The target is the CENP-V/GFA domain-containing protein from Sordariomycetes, and the binder is a 70-residue minibinder.
Target sequence: MRSHIETSSVPQPVVFRGALPDPTGDNTKLYTGGCDCGSVQVALRTKPLSEVEVKEDNCSICIRTGTIGVYPHKSQVSLVGKDKTQEYQFGRKFNGSPFCRACGVHCFGNLYGPPKDLIARLPKAKQEFVRKQLEIQPLNIRVLDDVEWDEIDIKWSNEGTEGYAVSK
Starting binder: MSREDRRRARRAEREGLRLFRLLYRNGVLNGYSRYMYTSIIRGFDADEAEAFLEDFLRDFAEELEEIRRR

In silico complex, binder last:
Amino acid sequence: MRSHIETSSVPQPVVFRGALPDPTGDNTKLYTGGCDCGSVQVALRTKPLSEVEVKEDNCSICIRTGTIGVYPHKSQVSLVGKDKTQEYQFGRKFNGSPFCRACGVHCFGNLYGPPKDLIARLPKAKQEFVRKQLEIQPLNIRVLDDVEWDEIDIKWSNEGTEGYAVSK
Amino acid sequence: MSREDRRRARRAEREGLRLFRLLYRNGVLNGYSRYMYTSIIRGFDADEAEAFLEDFLRDFAEELEEIRRR
């Protein structure tokens, strides 16, 4: 039981080095974080994470990286140190799983989508759907500071559930 | 659309969904990429669904062959 443990080992909040994302609508709460060595940093404007859909996907890479995901629009996110990452690509490069080159921590995901020639052959409505989906910036909230973990209802994304959907 | 065309469309969609799940279970797709492919194939007519499935099979031919050999 951890309820009585107070520890000075709690990481100090990141001092974010980049421009903070602007608040828009209800997306006013600021979260910052980053990798262990500080080379990669993340800033996110959103609702309190207790009011946002937070997912733990049971796919192979998600489990192995320990990812707990949120899927904001790119306009809600600022990233520092993308050039300090190395990337594992999978699914015919639909996805990338970057990690800090120095400390190995996975802070965010990269979405590249289906091949361009496949997209070009889709009906226009489907092309628009893909374009909008590629405006999403997956984040691993494990790297964020001051997360209200006790207040978050993490949705386990079971691969056996037909029609799995990632809500925005 | 004929009864035969509706049957073709449903068959192609079901096969696509099966393949997306197979790739997900084998770590080739994550939840988001499985979601996106699923959303793309749903609602297609028979010709669209079959053409999309053919493209998908071509794109993932190597991964599917590796899974088959396991």
The complexes are computed models, and every outcome below is judged from those models and how their interfaces score, not from a measurement.

Problem: In this first round the starting design is the current lead. What happens when it takes Y24F in helix 1 and E62D in helix 3?

Solution: Predicted affinity stays about the same, so the current lead is kept. Y24 hydrogen-bonds to the target's D57 and to the backbone of C59, and packs on C59 and E159. F24 loses both hydrogen bonds but still packs on C59 and E159, and adds N58. Position 62 has no steady contact either way. The aromatic ring, which both residues share, probably does much of the work here.

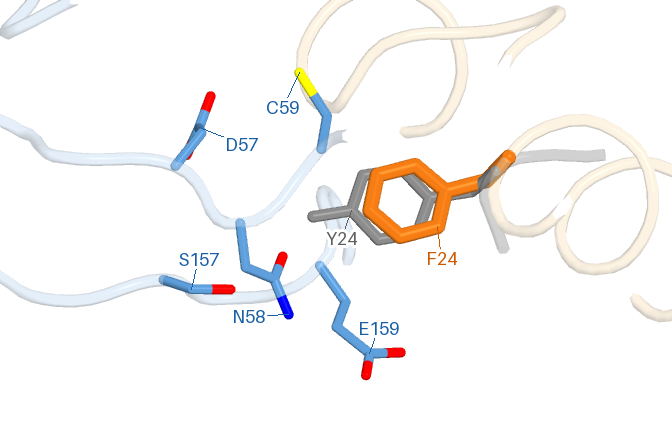
Close-up of Y24F, with the old side chain gray, the new one orange and the target's D57, N58, C59, S157 and E159 blue. Here and below, any dashes link polar atoms that lie close in one sampled model; the text follows the consensus of the predictions, so the two can differ.

Problem: Two helix 3 positions change in the next round, F52Y and D59K. How does the pair fare?

Solution: Predicted affinity falls sharply, and the current lead stands. F52 packs on the target's L118 and L122, while D59 packs on P115 and its backbone hydrogen-bonds to R92. The model of the variant gives no reliable placement, so its new contacts can't be read. One possible reason is that tyrosine brings a polar hydroxyl to a greasy leucine pair, but the round doesn't separate the two substitutions.

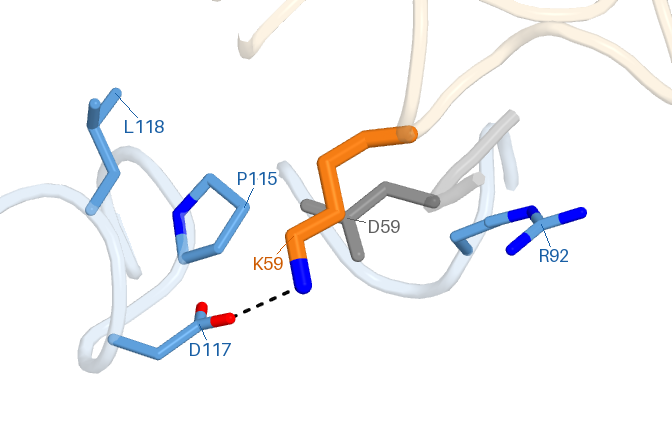
Close-up of D59K with the target's R92, P115, D117 and L118.

Problem: What if Y24 becomes leucine, Y24L, together with L29Q in the loop that follows helix 1?

Solution: The modelled interaction gets much weaker, and the current lead is unchanged. Y24 offers its ring and its hydrogen bonds to the target's D57 and C59, whereas L29 only brushes C59. The variant has no dependable pose to inspect. Leucine is greasy but not aromatic, which may be why it can't stand in for tyrosine, though L29Q could also contribute.

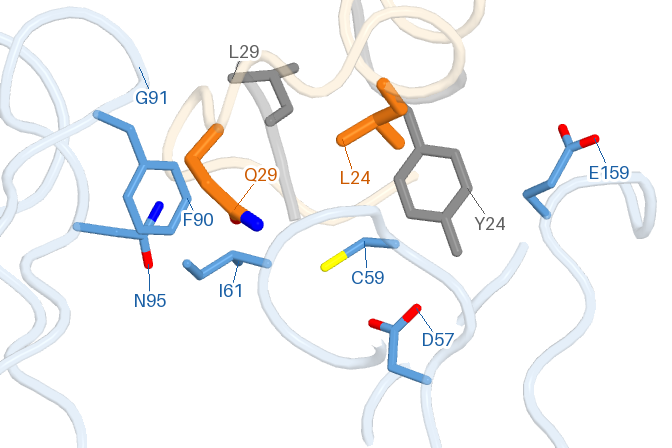
Close-up of Y24L and L29Q, the variant laid onto the earlier design's pose, with the target's D57, C59, I61, F90, G91, N95 and E159.

Problem: This round pairs Y35W in helix 2 with E63D in helix 3. What is the effect?

Solution: Predicted affinity increases, and this variant becomes the current lead. Y35 packs on the target's F129 and Y164; W35 keeps both and reaches Q133 and G163 as well. D63, like E63, makes only slight contact with R92, while the neighboring E62 now forms a salt bridge with R92. Tryptophan's larger aromatic surface plausibly helps, but E63D came along and may share the credit.

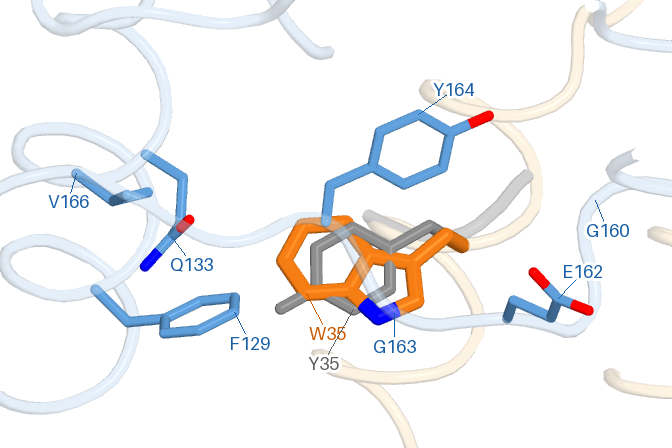
Close-up of Y35W with the target's F129, Q133, G160, E162, G163, Y164 and V166.

Problem: The current lead now carries W35 and D63. How does it respond to Y24N in helix 1 and G31M at the start of helix 2?

Solution: It responds badly: predicted affinity drops by a large margin, and the variant is set aside. N24 loses the hydrogen bonds to the target's D57 and C59 and the packing on C59, keeping only a light touch on E159. M31 does gain packing on D57, E159 and Y164, yet N30 gives up its packing on C59. Asparagine is small and has no ring, a likely handicap at 24, but the share owed to G31M is unknown.

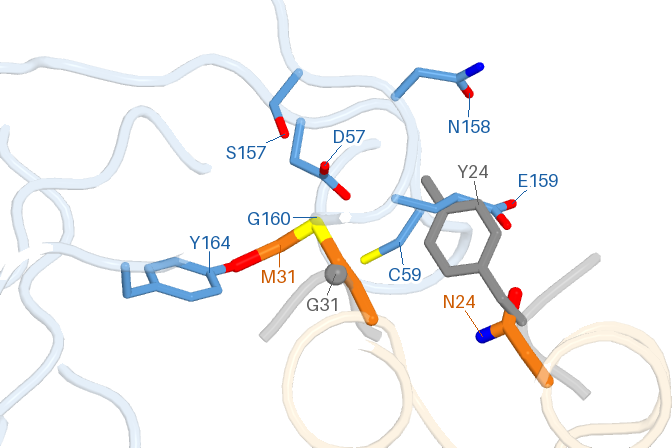
Close-up of G31M and Y24N with the target's D57, C59, S157, N158, E159, G160 and Y164.

Problem: Four substitutions arrive together: Y32S, S33V and M36S in helix 2, and F44W in the loop before helix 3. Does the interface hold?

Solution: The modelled interaction becomes far weaker, so the current lead remains. Y32 packs on the target's F94, L111, I136 and Y164, M36 packs on F94, P114, V130, Q133 and L134, S33 hydrogen-bonds to N95, and F44 packs on P123 and K126. No trustworthy pose replaces these contacts. Serine is small and polar, so swapping it in for both Y32 and M36 probably strips away greasy surface.

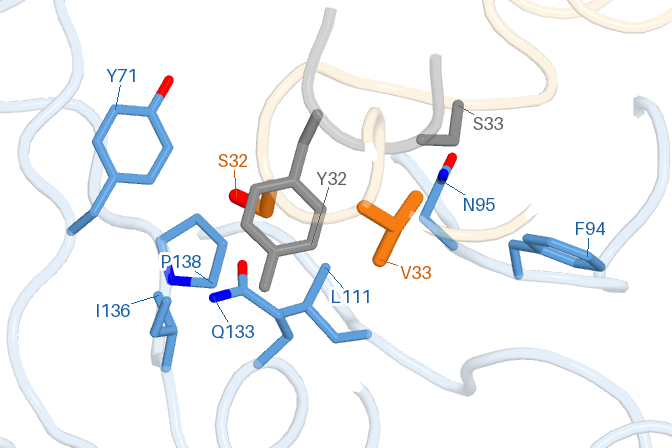
Close-up of Y32S and S33V with the target's Y71, F94, N95, L111, Q133, I136 and P138.

Problem: What do R25L in helix 1, G31Y and M36Y in helix 2, and E62D in helix 3 do as a set?

Solution: Predicted affinity falls steeply, and the current lead is retained. R25 has no steady contact to lose. G31 lightly touches the target's D57, C59, G160 and Y164, M36 packs in the region of F94, P114 and V130, and E62 holds a salt bridge with R92. The variant's placement is too uncertain to read. Glycine has no side chain, so tyrosine at 31 may simply be too big, but the set can't be untangled.

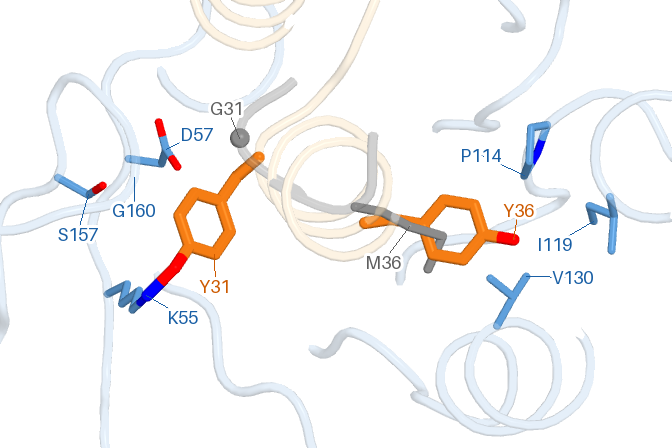
Close-up of M36Y and G31Y with the target's K55, D57, P114, I119, V130, S157 and G160.

Problem: Charges change in this round, with R42D in the loop after helix 2 and E62S in helix 3. What follows?

Solution: Predicted affinity decreases, plainly though not drastically, and the current lead stays. The backbone of residue 42 hydrogen-bonds to the target's K126 with either side chain. S62 is neutral, so the salt bridge between E62 and R92 is gone, and Y32 loses its packing on F94 while gaining a hydrogen bond to Q133. These contacts don't settle which substitution is to blame.

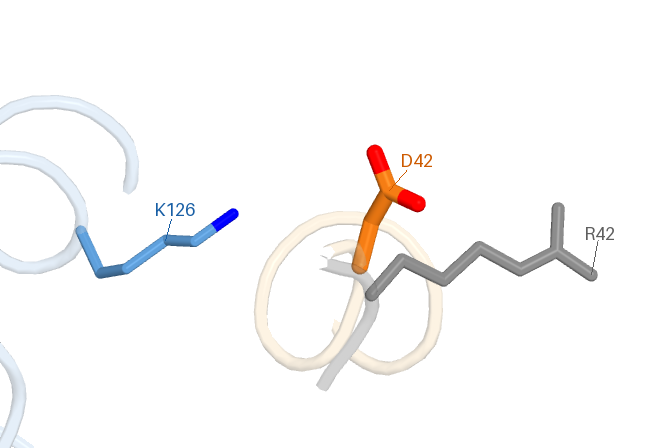
Close-up of R42D with the target's K126.

Problem: How does the current lead take S33K, M36Q and S39V in helix 2, plus E48D in helix 3?

Solution: Poorly, with a large drop in predicted affinity, and nothing is carried forward. S33 packs on the target's F94 and hydrogen-bonds to N95; M36 packs on F94, P114 and V130, among others; S39 packs on F129, and its backbone hydrogen-bonds to K126; E48 only grazes P123. No new contacts can be read with confidence. Placing polar or charged side chains where S33 and M36 meet greasy residues is a plausible cause.

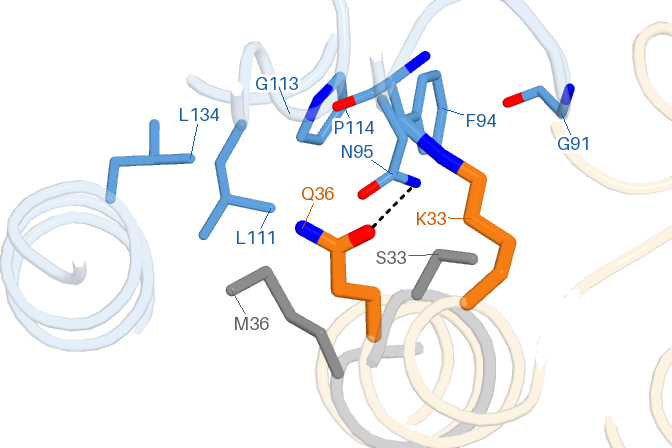
Close-up of M36Q and S33K with the target's G91, F94, N95, L111, G113, P114 and L134.

Problem: Next come Y24L in helix 1, Y32F and M36Q in helix 2, and E48K in helix 3. What is the result?

Solution: The modelled interaction weakens greatly, and the current lead holds. This time the pose is readable. L24 still packs on the target's C59 and E159 but has no hydrogen bonds. F32 keeps most of its packing, including L111 and I136, and loses the hydrogen bond to the backbone of Q133. Q36 merely skims residues that M36 packs against, perhaps because its polar amide suits a greasy site less well. K48 has no steady contact.

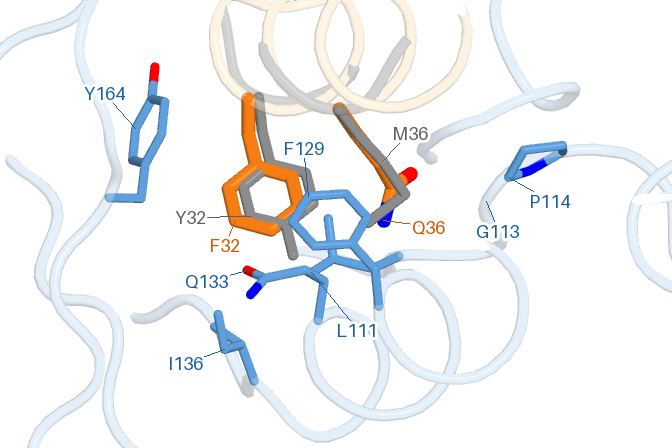
Close-up of Y32F and M36Q with the target's L111, G113, P114, F129, Q133, I136 and Y164.

Problem: Would F44L in the loop before helix 3 and D59R within that helix change the prediction?

Solution: They do: predicted affinity rises, and the variant becomes the current lead. L44 packs on the target's P123 and K126 just as F44 did. R59 loses the backbone hydrogen bond to R92 but keeps P115, adds L118 and forms a salt bridge with D117, despite lying near the like-charged R121. Replacing an acid with a base beside the acidic D117 is a reasonable explanation, though F44L isn't ruled out.

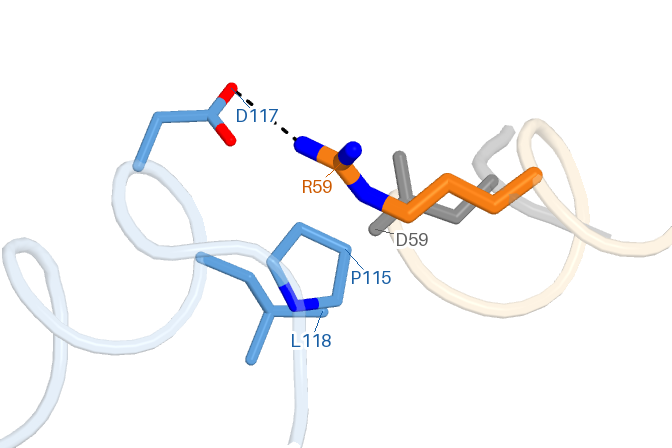
Close-up of D59R with the target's P115, D117 and L118.

Problem: With L44 and R59 now in the current lead, what do R25Q in helix 1, R34Q and Y37H in helix 2, and D55E in helix 3 do?

Solution: Predicted affinity falls far, so none is adopted. Q34 keeps its packing on the target's G160 but loses the salt bridge with E159, as expected for a neutral side chain. H37 keeps F94 and loses P114. E55 still packs on L118 but no longer pairs with R121, and Q25 loses a faint contact with N158. Several small losses coincide, and no single one can be held responsible.

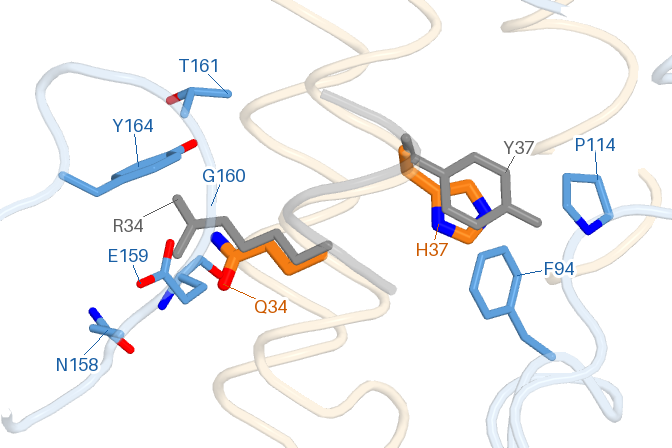
Close-up of R34Q and Y37H with the target's F94, P114, N158, E159, G160, T161 and Y164.

Problem: What is the effect of S33G in helix 2 combined with R59K in helix 3?

Solution: There is next to no change in predicted affinity, and the current lead is kept. G33 barely meets the target's F94 and drops the hydrogen bond to N95, but N30 picks up a hydrogen bond to N95. K59 loses L118 yet retains P115 and the salt bridge with D117, presumably because lysine carries the same positive charge as arginine.

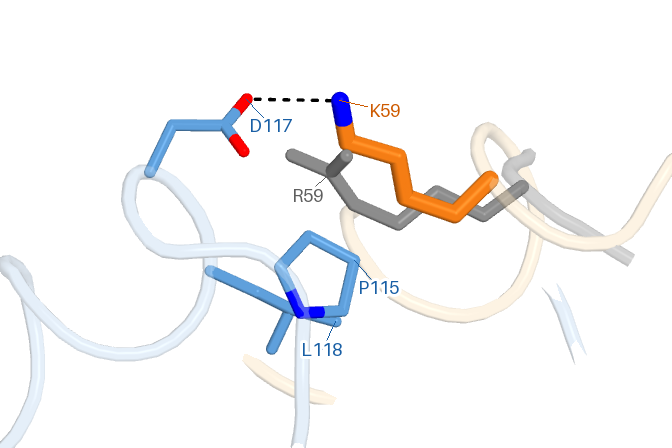
Close-up of R59K with the target's P115, D117 and L118.

Problem: How does the current lead fare with L44V in the loop before helix 3 and F60M in helix 3?

Solution: Predicted affinity drops sharply, and the variant is dropped. V44 still packs on the target's P123 and K126. M60 keeps R92 but loses G91, and the backbone of G31 loses its hydrogen bonds to D57 and Y164. Those changes look modest beside so large a fall, so the contacts don't fully explain it.

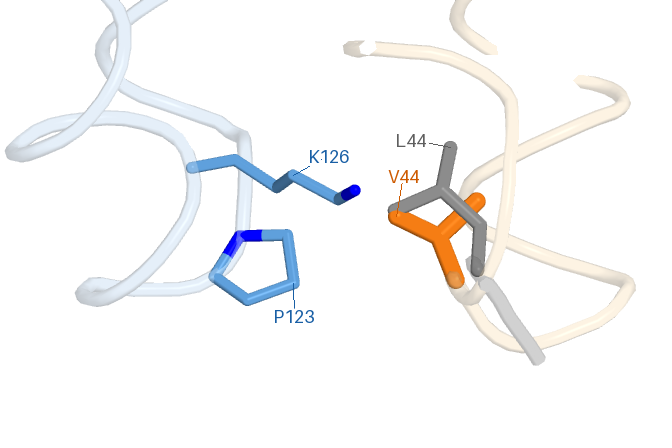
Close-up of L44V with the target's P123 and K126.

Problem: Two charged residues of helix 3 become greasy in this round, through R59M and E62L. What happens?

Solution: Predicted affinity holds about level, and the current lead remains in place. M59 gives up the salt bridge with the target's D117 and the packing on L118, but packs on R92 and P115. L62 only brushes R92, where E62 had a salt bridge. Neither charge pair seems indispensable in this setting, perhaps because methionine's greasy side chain still suits P115.

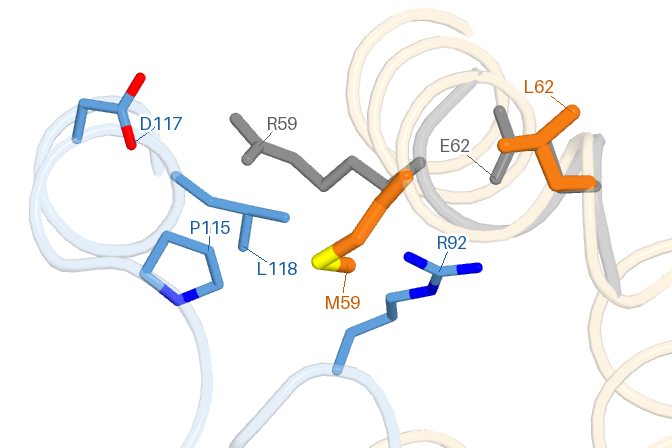
Close-up of R59M and E62L with the target's R92, P115, D117 and L118.

Problem: What do Y32R, W35L and Y37F in helix 2 do alongside E62D in helix 3?

Solution: The modelled interaction gets far weaker, and the current lead doesn't change. R32 packs on the target's Y71 and hydrogen-bonds to Q133, but loses F94, L111, I136 and Y164. L35 has no steady contact where W35 packed on F129, Q133, E162, G163 and Y164, and leucine's smaller, non-aromatic side chain is a likely reason. F37 keeps F94 and P114. D62 loses the salt bridge with R92.

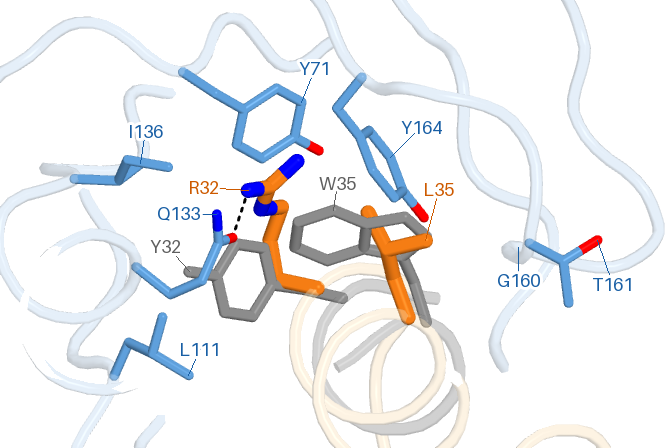
Close-up of Y32R and W35L with the target's Y71, L111, Q133, I136, G160, T161 and Y164.

Problem: Y32R is tried with different partners: S33A in helix 2, and R59Y and F60Y in helix 3. Where does that leave the prediction?

Solution: Predicted affinity increases, and the variant takes over as the current lead. R32 packs on the target's Y71 and L111 and hydrogen-bonds to Q133. A33 keeps F94 but not N95, to which N30 now hydrogen-bonds. Y59 packs on P115 and D117 and hydrogen-bonds to D117, while its backbone bonds to R92. Y60 keeps G91 and R92 and adds a hydrogen bond to the backbone of G91. The two tyrosines pair aromatic surface with a polar hydroxyl, which may offset what R32 gives up, but the four substitutions can't be ranked.

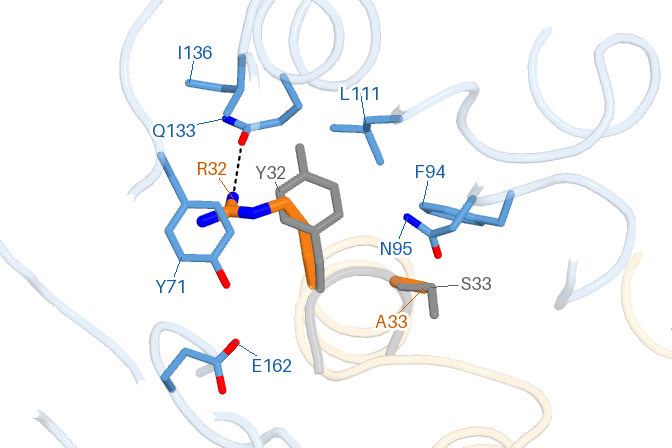
Close-up of Y32R and S33A with the target's Y71, F94, N95, L111, Q133, I136 and E162.

The current lead at this point is the best design overall, with predicted affinity far above that of the start. It carries Y32R, S33A, Y35W, F44L, D59Y, F60Y and E63D.
Final binder: MSREDRRRARRAEREGLRLFRLLYRNGVLNGRARWMYTSIIRGLDADEAEAFLEDFLRYYAEDLEEIRRR

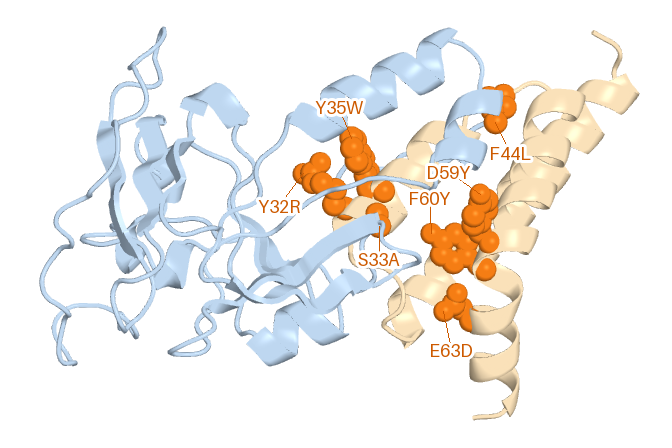
The whole final complex, with the target pale blue, the binder pale orange and the side chains that differ from the start shown as orange spheres.

What does this target want from a binder? The predictions favor a helix 2 that lays greasy and aromatic side chains over the target's F94, P114, F129 and V130. M36 sits at the center of that patch, and every variant replacing it, with serine, tyrosine or glutamine, did far worse, though always in company. Position 35 favors a broad aromatic, with tryptophan ahead of tyrosine and leucine part of a losing set. Position 24 favors an aromatic ring near C59: phenylalanine matched tyrosine, while leucine and asparagine appeared only in variants that fell far.

Small residues look safest at 31 and 33. Glycine and alanine at 33 were tolerated, whereas valine and lysine there, and methionine or tyrosine at 31, came with large losses. Position 32 depends on context, since arginine appeared in both a poor variant and the best one. Leucine serves well at 44 against P123 and K126.

In helix 3, F52 is best left greasy against L118 and L122, given the one poor result with tyrosine. Position 59 is more forgiving: arginine, lysine, methionine and tyrosine all held up in later leads, so contact with P115 seems to matter more than any one charge pair with D117. Tyrosine works at 60 in the final design. The salt bridge from E62 to R92 looks helpful at most, since leucine cost nothing beside R59M. Above all, avoid putting small or polar side chains into the greasy center of helix 2, or bulk at G31. Most substitutions were tested together, so these remain leanings of the models, not proven rules.